Client: The target is a MATH domain-containing protein from Panicoideae: MSSGPAPTSLLPFGRLAPGVLSGSATRARQATGTHLHRIDGYSLVDGAVATGTAVRSSRFLVGGHQWELLYYPNGVNYLHRGFVSVDLALAGCGEPTATATASYRVTILDYAGNPVHSRIVGPRAFDRRASTWTGVEELVATEELAKTAPFLIKDDRLNVRCDVAVLVVETKTRNKWFMQLDRAINGFR

The starting nanobody, numbered sequentially, is: QVQLQESGGGLVQAGGSLRLSCAVSGSGFSILEVGWYRQAPGKQREFVASIDDGGSTDYRDSVKGRFTISRDNAKNTVYLQMNSLKPEDTAVYYCNARVSVNGNPNLVRDYWGQGTQVTVSS

Modelled complex:
Amino acid sequence: MSSGPAPTSLLPFGRLAPGVLSGSATRARQATGTHLHRIDGYSLVDGAVATGTAVRSSRFLVGGHQWELLYYPNGVNYLHRGFVSVDLALAGCGEPTATATASYRVTILDYAGNPVHSRIVGPRAFDRRASTWTGVEELVATEELAKTAPFLIKDDRLNVRCDVAVLVVETKTRNKWFMQLDRAINGFR
Amino acid sequence: QVQLQESGGGLVQAGGSLRLSCAVSGSGFSILEVGWYRQAPGKQREFVASIDDGGSTDYRDSVKGRFTISRDNAKNTVYLQMNSLKPEDTAVYYCNARVSVNGNPNLVRDYWGQGTQVTVSS
């Protein structure tokens, strides 16, 4: 014969005692931004910047994080020589180590601003400190880019666009809808 | 051309200390940042510590208070002092250097060393 009492610390669903209820709301959204990185002197960069060396952009803010583009005119490493590589990286040594969940699109534009070569990456985890490559190793072959340069590049200027979407998750208490839900549950107005 | 040479690894008992060195040699560069990474067999390479040219440092949480990164600019050498070593610290330790090329801070390149083994026995 079972005589074990049921615990009374958890009430059945329904009305709750005043002051017992707590609540929170989580909002998930994407913070977006676009960065345009123009390389003046494309032919000099293409000819003089070695495999594994990048031209970096200025830093830009998206989703509360500082970012920079790394443009490798002759590939990120020897395995990808003969290709343009591009990476999007979190910036800022010595700040709290930033991690982010994001996706991005890197695009080479023609001189009229039309997309020509494009690649989407992510969503994925970014960690400024990680050694894991998050970039595009082979965006376009360097020979292809050089052959089509008369149609893409005016005044020796290459335009690279990056569109970034950062996942931002915030949790708050006592927002407006939470107070309305609290009233419905407890009958309080 | 830039070369990185790690040294200072070895076998040590738990609770002991080691000091790793990363010597950066070559010409036509300035060091922007040096980082230490480690890789145990069957695991992914993970960040340990870094220091930039302004002296700002970062540490993996599990090594904070036990490991100290420092640099000697005159020798182009970065040190990782590892105290209170644990068996979990057993790995090959690699240094990575991000450098500017030909004095231009907007031309950057990463170099990796070949690694030094650290073994912590209980």
């Amino acid at each position: 014969m079972s005589s074990g009492p049921a615990p009374t610390s958890l009430l059945p669903f329904g009305r709750l005692a005043p002051g017992v209820l707590s609540g929170s709301a989580t909002r998930a959204r994407q913070a977006t931004g676009t960065h345009l990185h123009r390389i003046d002197g494309y032919s000099l960069v293409d000819g003089a910047v070695a495999t594994g060396t990048a031209v970096r952009s200025s830093r830009f803010l998206v989703g509360g994080h500082q970012w920079e583009l790394l443009y490798y005119p002759n590939g990120v490493n020897y395995l990808h020589r003969g290709f343009v590589s591009v990476d999007l990286a979190l910036a800022g040594c010595g700040e709290p180590t930033a991690t982010a969940t994001a996706s991005y699109r890197v695009t080479i534009l023609d001189y009229a601003g039309n997309p020509v070569h494009s690649r989407i990456v992510g969503p994925r985890a970014f960690d400024r400190r990680a050694s894991t490559w998050t970039g595009v190793e082979e965006l376009v072959a360097t020979e292809e880019l050089a052959k089509t340069a008369p149609f893409l590049i005016k005044d020796d200027r290459l335009n690279v666009r990056c569109d970034v979407a950062v996942l931002v998750v915030e949790t708050k208490t006592r927002n407006k809808w939470f107070m309305q839900l609290d009233r419905a549950i407890n009958g309080f107005r | 051309q830039v070369q990185l040479q790690e040294s200072g690894g070895g076998l040590v008992q738990a609770g002991g200390s080691l000091r790793l060195s990363c010597a950066v040699s070559g010409s036509g560069f300035s060091i922007l940042e040096v980082g230490w990474y480690r890789q145990a067999p069957g695991k992914q390479r993970e960040f340990v510590a870094s220091i930039d040219d302004g002296g700002s440092t970062d540490y993996r949480d599990s090594v904070k208070g036990r490991f100290t990164i420092s640099r000697d600019n005159a020798k182009n050498t970065v040190y990782l002092q590892m105290n209170s070593l644990k068996p979990e610290d057993t790995a090959v330790y690699y240094c990575n250097a991000r450098v500017s090329v030909n004095g231009n801070p907007n031309l950057v390149r990463d170099y990796w060393g070949q690694g030094t083994q650290v073994t912590v026995s209980s």

Consultant: Every structure and binding outcome here is predicted by computation, not measured.

Client: What happens with leucine 107 to threonine?

Consultant: A large predicted loss. Leu107, in the binder's CDR3, rests against the target's Val55, and with threonine the binder has no reliable placement. A shorter, more polar side chain probably covers that hydrophobic neighbour poorly.

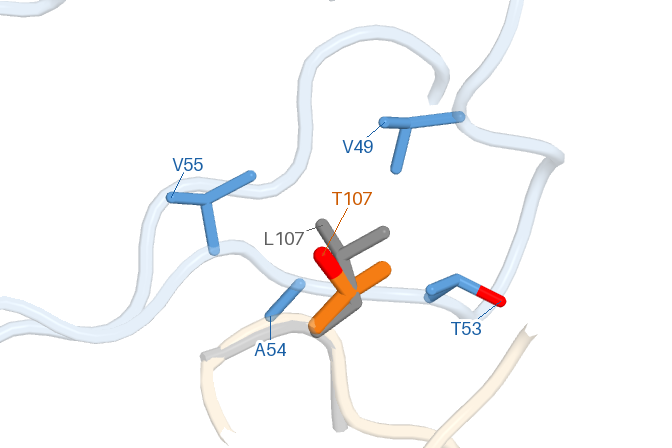
Leucine 107 to threonine near target Ala54 and Val55, with the old side chain gray, the new one orange and target residues blue. Throughout, dashed lines are the polar contacts of just the one model drawn; the text follows the consensus of the predictions, so the two can differ.

Client: And arginine 109 to leucine, also in CDR3?

Consultant: The predicted loss is large. Arg109 lies against target Gly52 and Thr53, hydrogen bonding to Thr53 and the Thr51 backbone. Leucine's side chain cannot make those bonds, which may be why no dependable complex emerges.

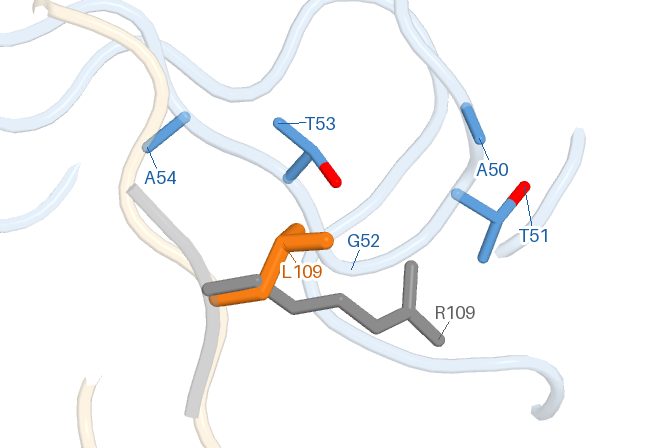
Arginine 109 to leucine, overlaid on the earlier pose, near target Thr51, Gly52 and Thr53.

Client: What about leucine 107 to isoleucine?

Consultant: That gives a predicted loss. Leucine's fit against target Val55 gives way to an uncertain pose. Isoleucine is just as hydrophobic but branches nearer the backbone, so shape seems to matter in this setting.

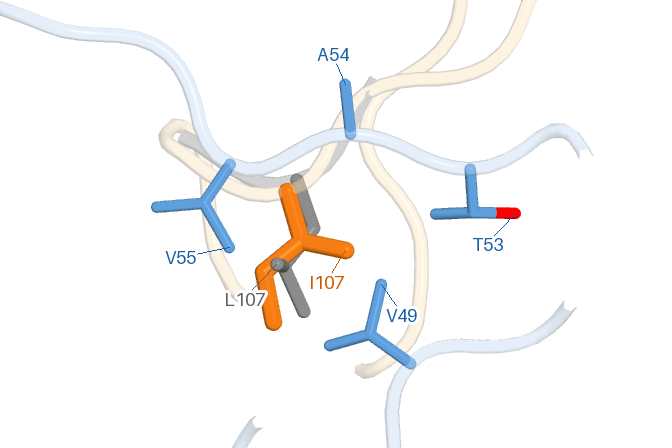
Leucine 107 to isoleucine near target Thr53, Ala54 and Val55.

Client: How does serine 56 to leucine fare?

Consultant: Predicted binding is about unchanged. Both residues at this CDR2 position only graze the target's Cys93, so the added hydrophobic bulk apparently finds little to cover.

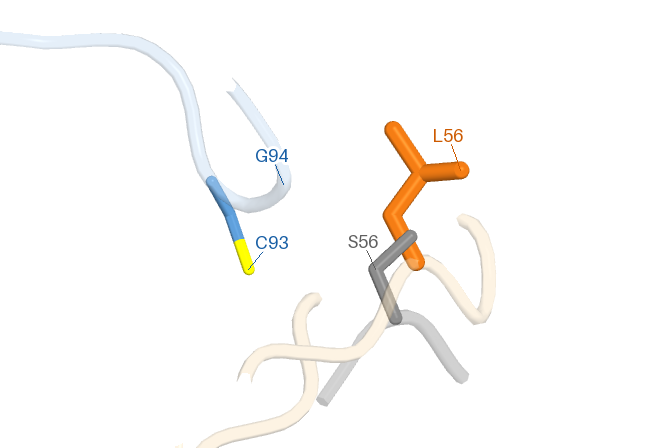
Serine 56 to leucine beside target Cys93 and Gly94.

Client: Suppose we swap leucine 107 to proline?

Consultant: It brings a large predicted loss. Where leucine meets target Val55, proline leaves the docking unresolved. Its ring may distort the adjoining binder residues, Asn106 and Val108, which pair with the backbone of target Arg56 and Ala54.

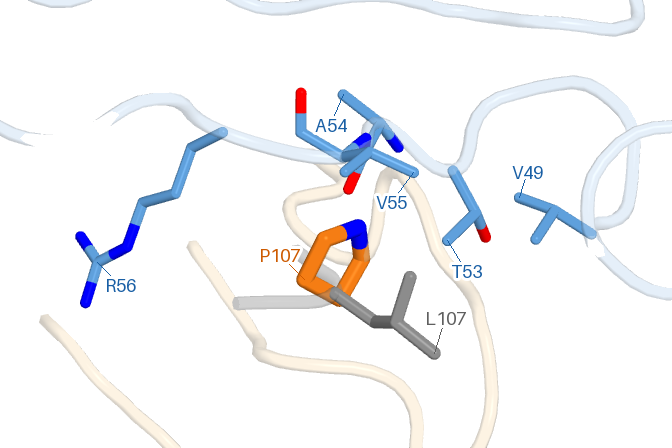
Leucine 107 to proline, overlaid on the earlier pose, near target Ala54, Val55 and Arg56.

Client: What does arginine 98 to glutamine do?

Consultant: The prediction stays roughly level. Arg98 in CDR3 forms a salt bridge with target Glu68, while glutamine makes no lasting contact, so the bridge looks dispensable here. The starting sequence remains the working design.

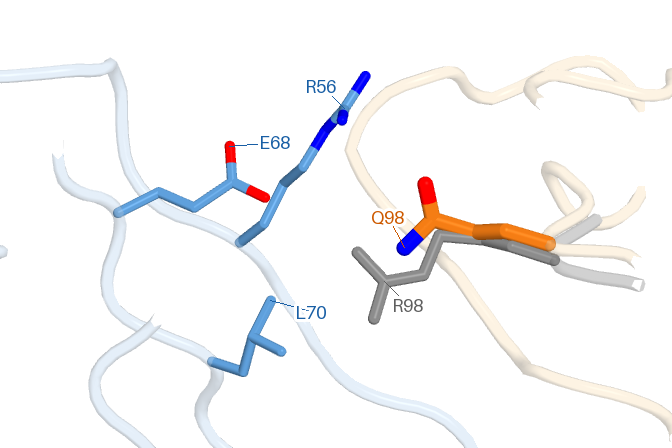
Arginine 98 to glutamine near target Arg56, Glu68 and Leu70.

Client: And aspartate 58 to proline, in CDR2?

Consultant: A predicted gain, so it enters the working design. Asp58 only brushes target Gly94 and Arg129, whereas proline packs against Arg128. The binder's Glu33 trades target Cys93 for a salt bridge with Arg129, and its Phe47 moves from Arg129 to Arg128 and gains a backbone hydrogen bond with target Asp127. Binder Arg109 loses its packing on Thr53. The benefit may come from this wider rearrangement.

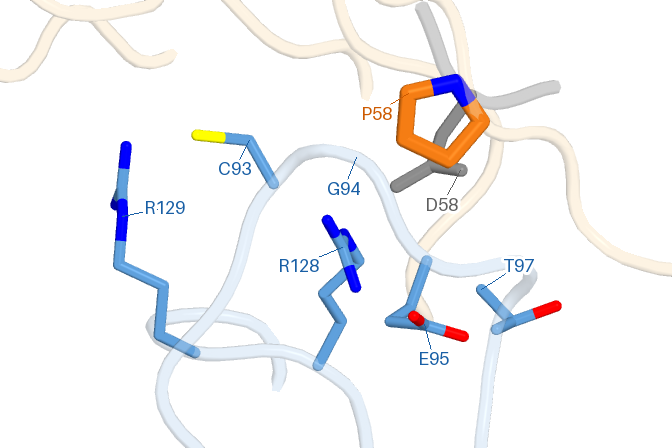
Aspartate 58 to proline near target Gly94, Arg128 and Arg129.

Client: What follows from serine 56 to arginine?

Consultant: The result is a predicted gain, and we keep it. In the working design, Ser56 hydrogen bonds to the backbone of target Gly94. The arginine gives that up and holds no consistent contact, so the contacts do not explain the improvement.

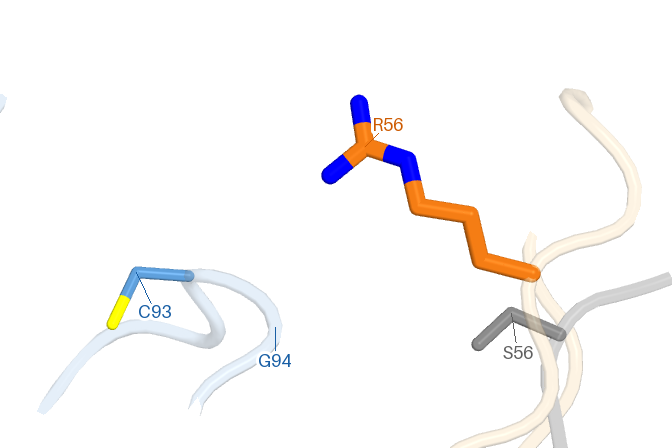
Serine 56 to arginine beside target Cys93 and Gly94.

Client: How about arginine 98 to lysine?

Consultant: That is a large predicted loss. Arg98 bridges to target Glu68 and packs against Arg129, despite like charges nearby on target Arg56 and Arg129. Lysine holds no stable contact. The binder's Arg56 gains target Cys93, but its Tyr37, Phe47 and Arg60 lose contacts with target Ala130, Arg128 and Asp127, respectively. Since glutamine is tolerated in the starting design, this broader loosening may matter more than the bridge.

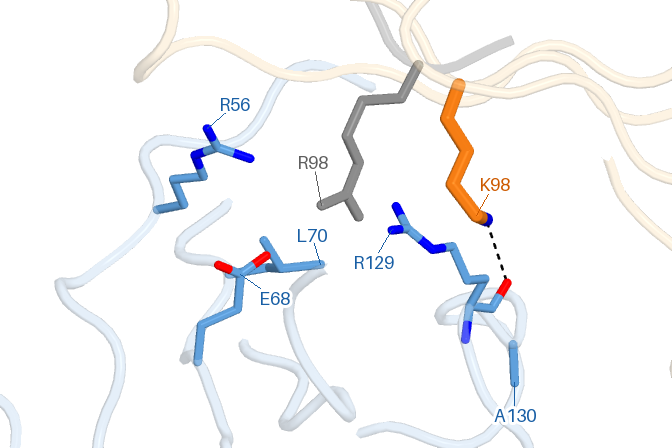
Arginine 98 to lysine near target Arg56, Glu68 and Arg129.

Client: What if we combine proline 58 to aspartate, valine 99 to isoleucine, glycine 103 to tyrosine and leucine 107 to isoleucine?

Consultant: Together they yield a predicted gain and all join the working design. The pose shifts, and Asp58 forms salt bridges with target Arg128 and Arg129, where proline has come to only skim Arg128. CDR3 positions 99 and 103 make no steady contact before or after. Ile107 gives up target Val55 and lightly touches Thr53 and Ala54.

Binder Phe47 and Asp52 gain packing on target Arg129 and Cys93, while binder Glu33 loses its bridge to Arg129 and Tyr37 its packing on Arg129 and Ala130. The new charge pairing is a plausible contributor, but no single swap can take the credit.

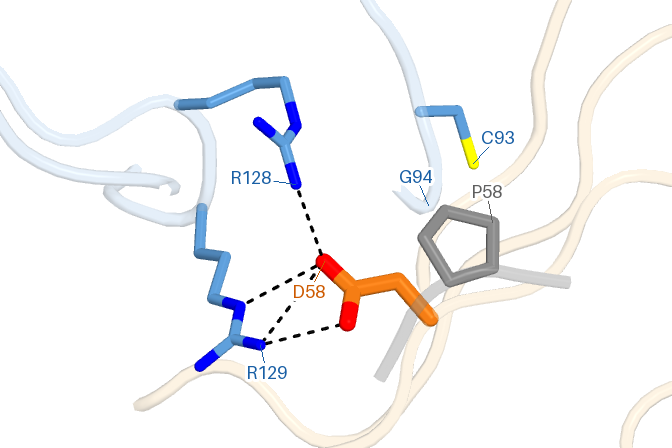
Proline 58 to aspartate near target Arg128 and Arg129.

Client: What comes of arginine 109 to tyrosine?

Consultant: Predicted binding suffers a large loss, with no trustworthy pose. Arg109 lies along target Gly52 and bonds to Thr51 and Thr53. Tyrosine can donate a hydrogen bond, but its rigid ring probably cannot reproduce that arrangement.

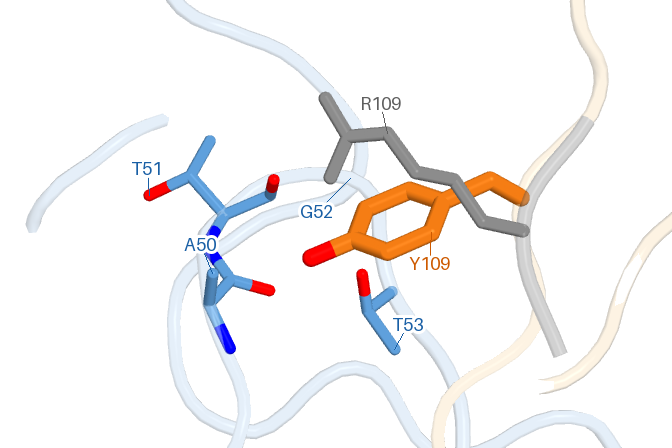
Arginine 109 to tyrosine, overlaid on the earlier pose, near target Thr51, Gly52 and Thr53.

Client: And glutamate 33 to tryptophan, aspartate 58 to leucine, valine 101 to leucine and arginine 109 to glutamine together?

Consultant: The set produces a large predicted loss. Glu33 in CDR1 and Val101 in CDR3 only graze target Cys93 and Thr53, but Asp58 carries salt bridges and Arg109 carries hydrogen bonds. Replacing the latter pair could explain why the variant finds no clear placement, though the effects cannot be separated.

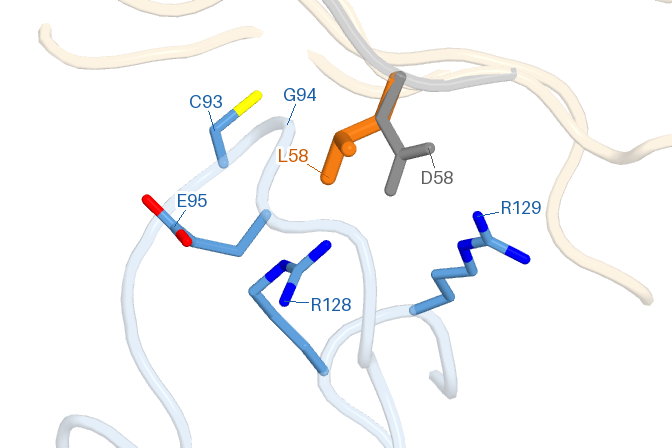
Aspartate 58 to leucine, overlaid on the earlier pose, near target Arg128 and Arg129.

Client: How does the binder's arginine 56 to tryptophan turn out?

Consultant: As a large predicted loss. In the working design this arginine now packs against target Cys93, which tryptophan scarcely reaches. A broad, stiff ring may fit beside that loop less well than a flexible chain.

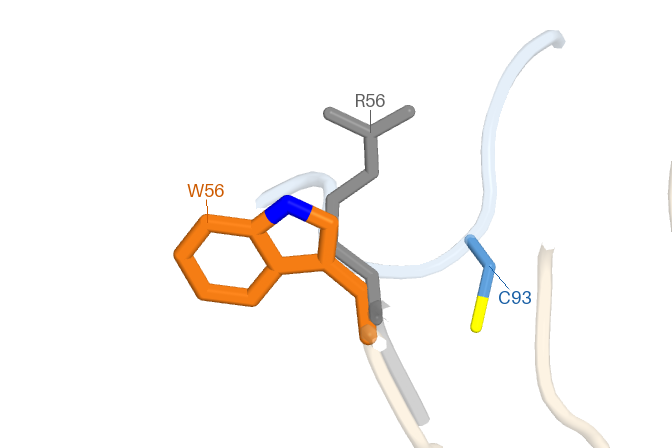
Binder arginine 56 to tryptophan beside target Cys93.

Client: What about phenylalanine 29 to valine, leucine 32 to isoleucine, arginine 98 to leucine and isoleucine 107 to leucine?

Consultant: Their combined effect is a large predicted loss. In CDR1, position 29 still makes no regular contact and position 32 still brushes target Arg56. Leu98 exchanges the bridge to target Glu68 for packing on Arg129, and Leu107 regains target Val55.

Binder Glu33 gains bridges to target Arg128 and Arg129, and Tyr37 packs against Arg129. However, binder Asp52, Asp58 and Trp112 lose contacts with target Cys93, Arg129 and Ser131, respectively. These trades do not single out a cause.

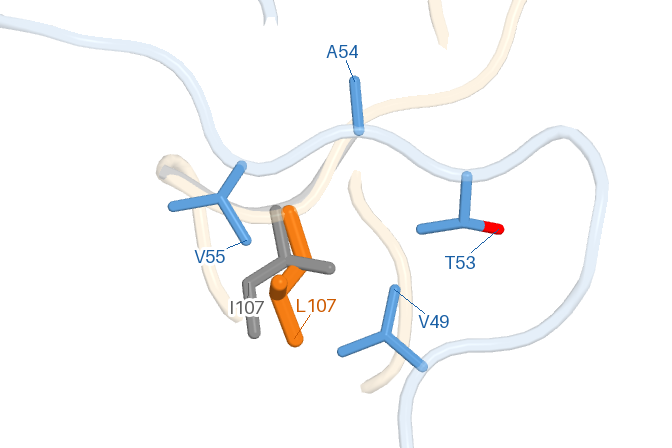
Isoleucine 107 to leucine near target Thr53, Ala54 and Val55.

Client: Take arginine 98 to glutamate, isoleucine 99 to valine, proline 105 to phenylalanine and isoleucine 107 to leucine. What happens?

Consultant: A large loss is predicted, and the pose becomes uncertain. Ile99 and Ile107 have little or no target contact to lose. Glu98, though, would put a negative charge near target Glu68, and replacing Pro105 could disturb its backbone hydrogen bond to target Arg56. Neither explanation is isolated.

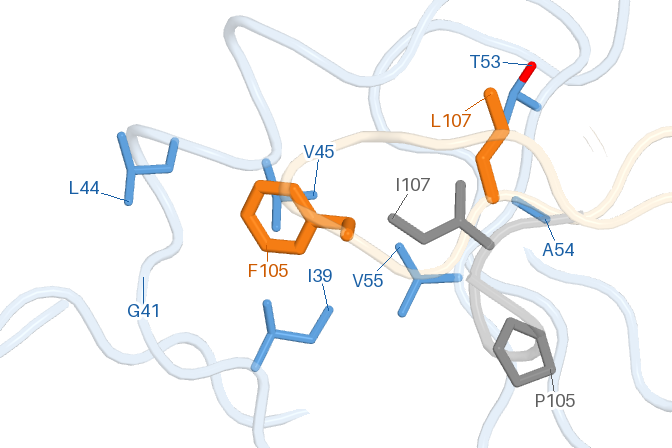
Proline 105 to phenylalanine and isoleucine 107 to leucine, overlaid on the earlier pose, near target Leu44, Val45 and Val55.

Client: And glutamate 33 to aspartate, serine 50 to arginine, isoleucine 51 to leucine and aspartate 58 to threonine?

Consultant: This group shows a large predicted loss. Positions 33 and 51 give up faint contacts with target Cys93, while position 50 in CDR2 still skims it. Thr58 packs against target Arg129 but cannot form Asp58's salt bridges. Removing a negative charge and adding a positive one may suit this arginine-bearing loop poorly, though the swaps are only seen together.

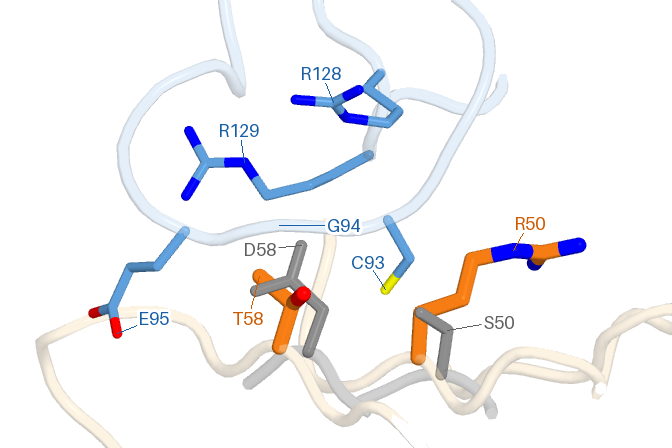
Aspartate 58 to threonine and serine 50 to arginine near target Cys93, Arg128 and Arg129.

Client: What does arginine 109 to aspartate give?

Consultant: A large predicted loss, without a credible docked arrangement. Aspartate is short and ordinarily accepts hydrogen bonds, so it probably cannot replace arginine as a donor to the backbone carbonyl of target Thr51, or reach along Gly52 to Thr53.

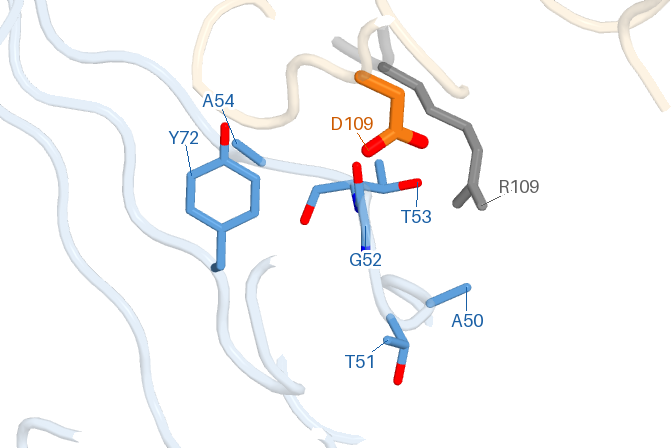
Arginine 109 to aspartate, overlaid on the earlier pose, near target Thr51, Gly52 and Thr53.

Client: Which design comes out best overall?

Consultant: The working design from step ten, with a confidently modelled interface and a large predicted gain over the start. It carries serine 56 to arginine, valine 99 to isoleucine, glycine 103 to tyrosine and leucine 107 to isoleucine, with Asp58 restored.

Its sequence is: QVQLQESGGGLVQAGGSLRLSCAVSGSGFSILEVGWYRQAPGKQREFVASIDDGGRTDYRDSVKGRFTISRDNAKNTVYLQMNSLKPEDTAVYYCNARISVNYNPNIVRDYWGQGTQVTVSS

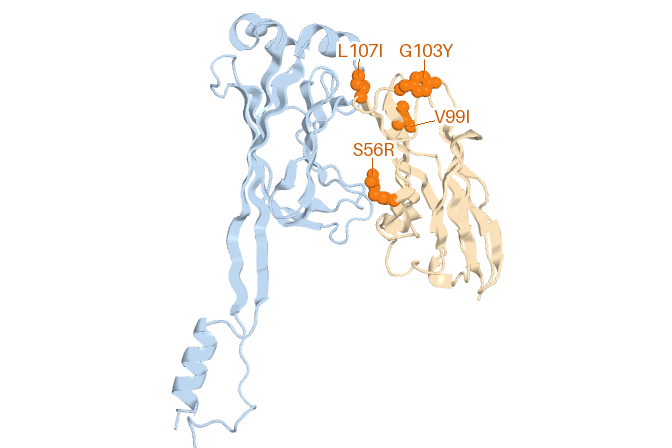
The whole final complex, with the target pale blue, the binder pale orange and side chains differing from the start as orange spheres.

Client: So what does this target want from a binder?

Consultant: The predictions favor a CDR3 whose backbone, through Pro105, Asn106 and Val108, bonds to the target strand at Ala54 and Arg56. Beside it they favor Arg109, a long hydrogen bond donor for target Thr51 and Thr53. Position 107 does best with a branched hydrophobic residue: leucine at the start, while isoleucine is accommodated in the shifted pose.

At the target's Arg128 to Ser131 loop, they favor the aromatic framework residues Tyr37, Phe47 and Trp112, plus an acidic Asp58, though proline works in the earlier setting. Binder Asp52 and Arg56 cover target Cys93. Binder Arg98 pairs with target Glu68 and is safest retained, although glutamine is tolerated in the starting design.

As single swaps, the predictions argue against leucine, tyrosine or aspartate at binder position 109, threonine or proline at 107, lysine at 98 and tryptophan at 56.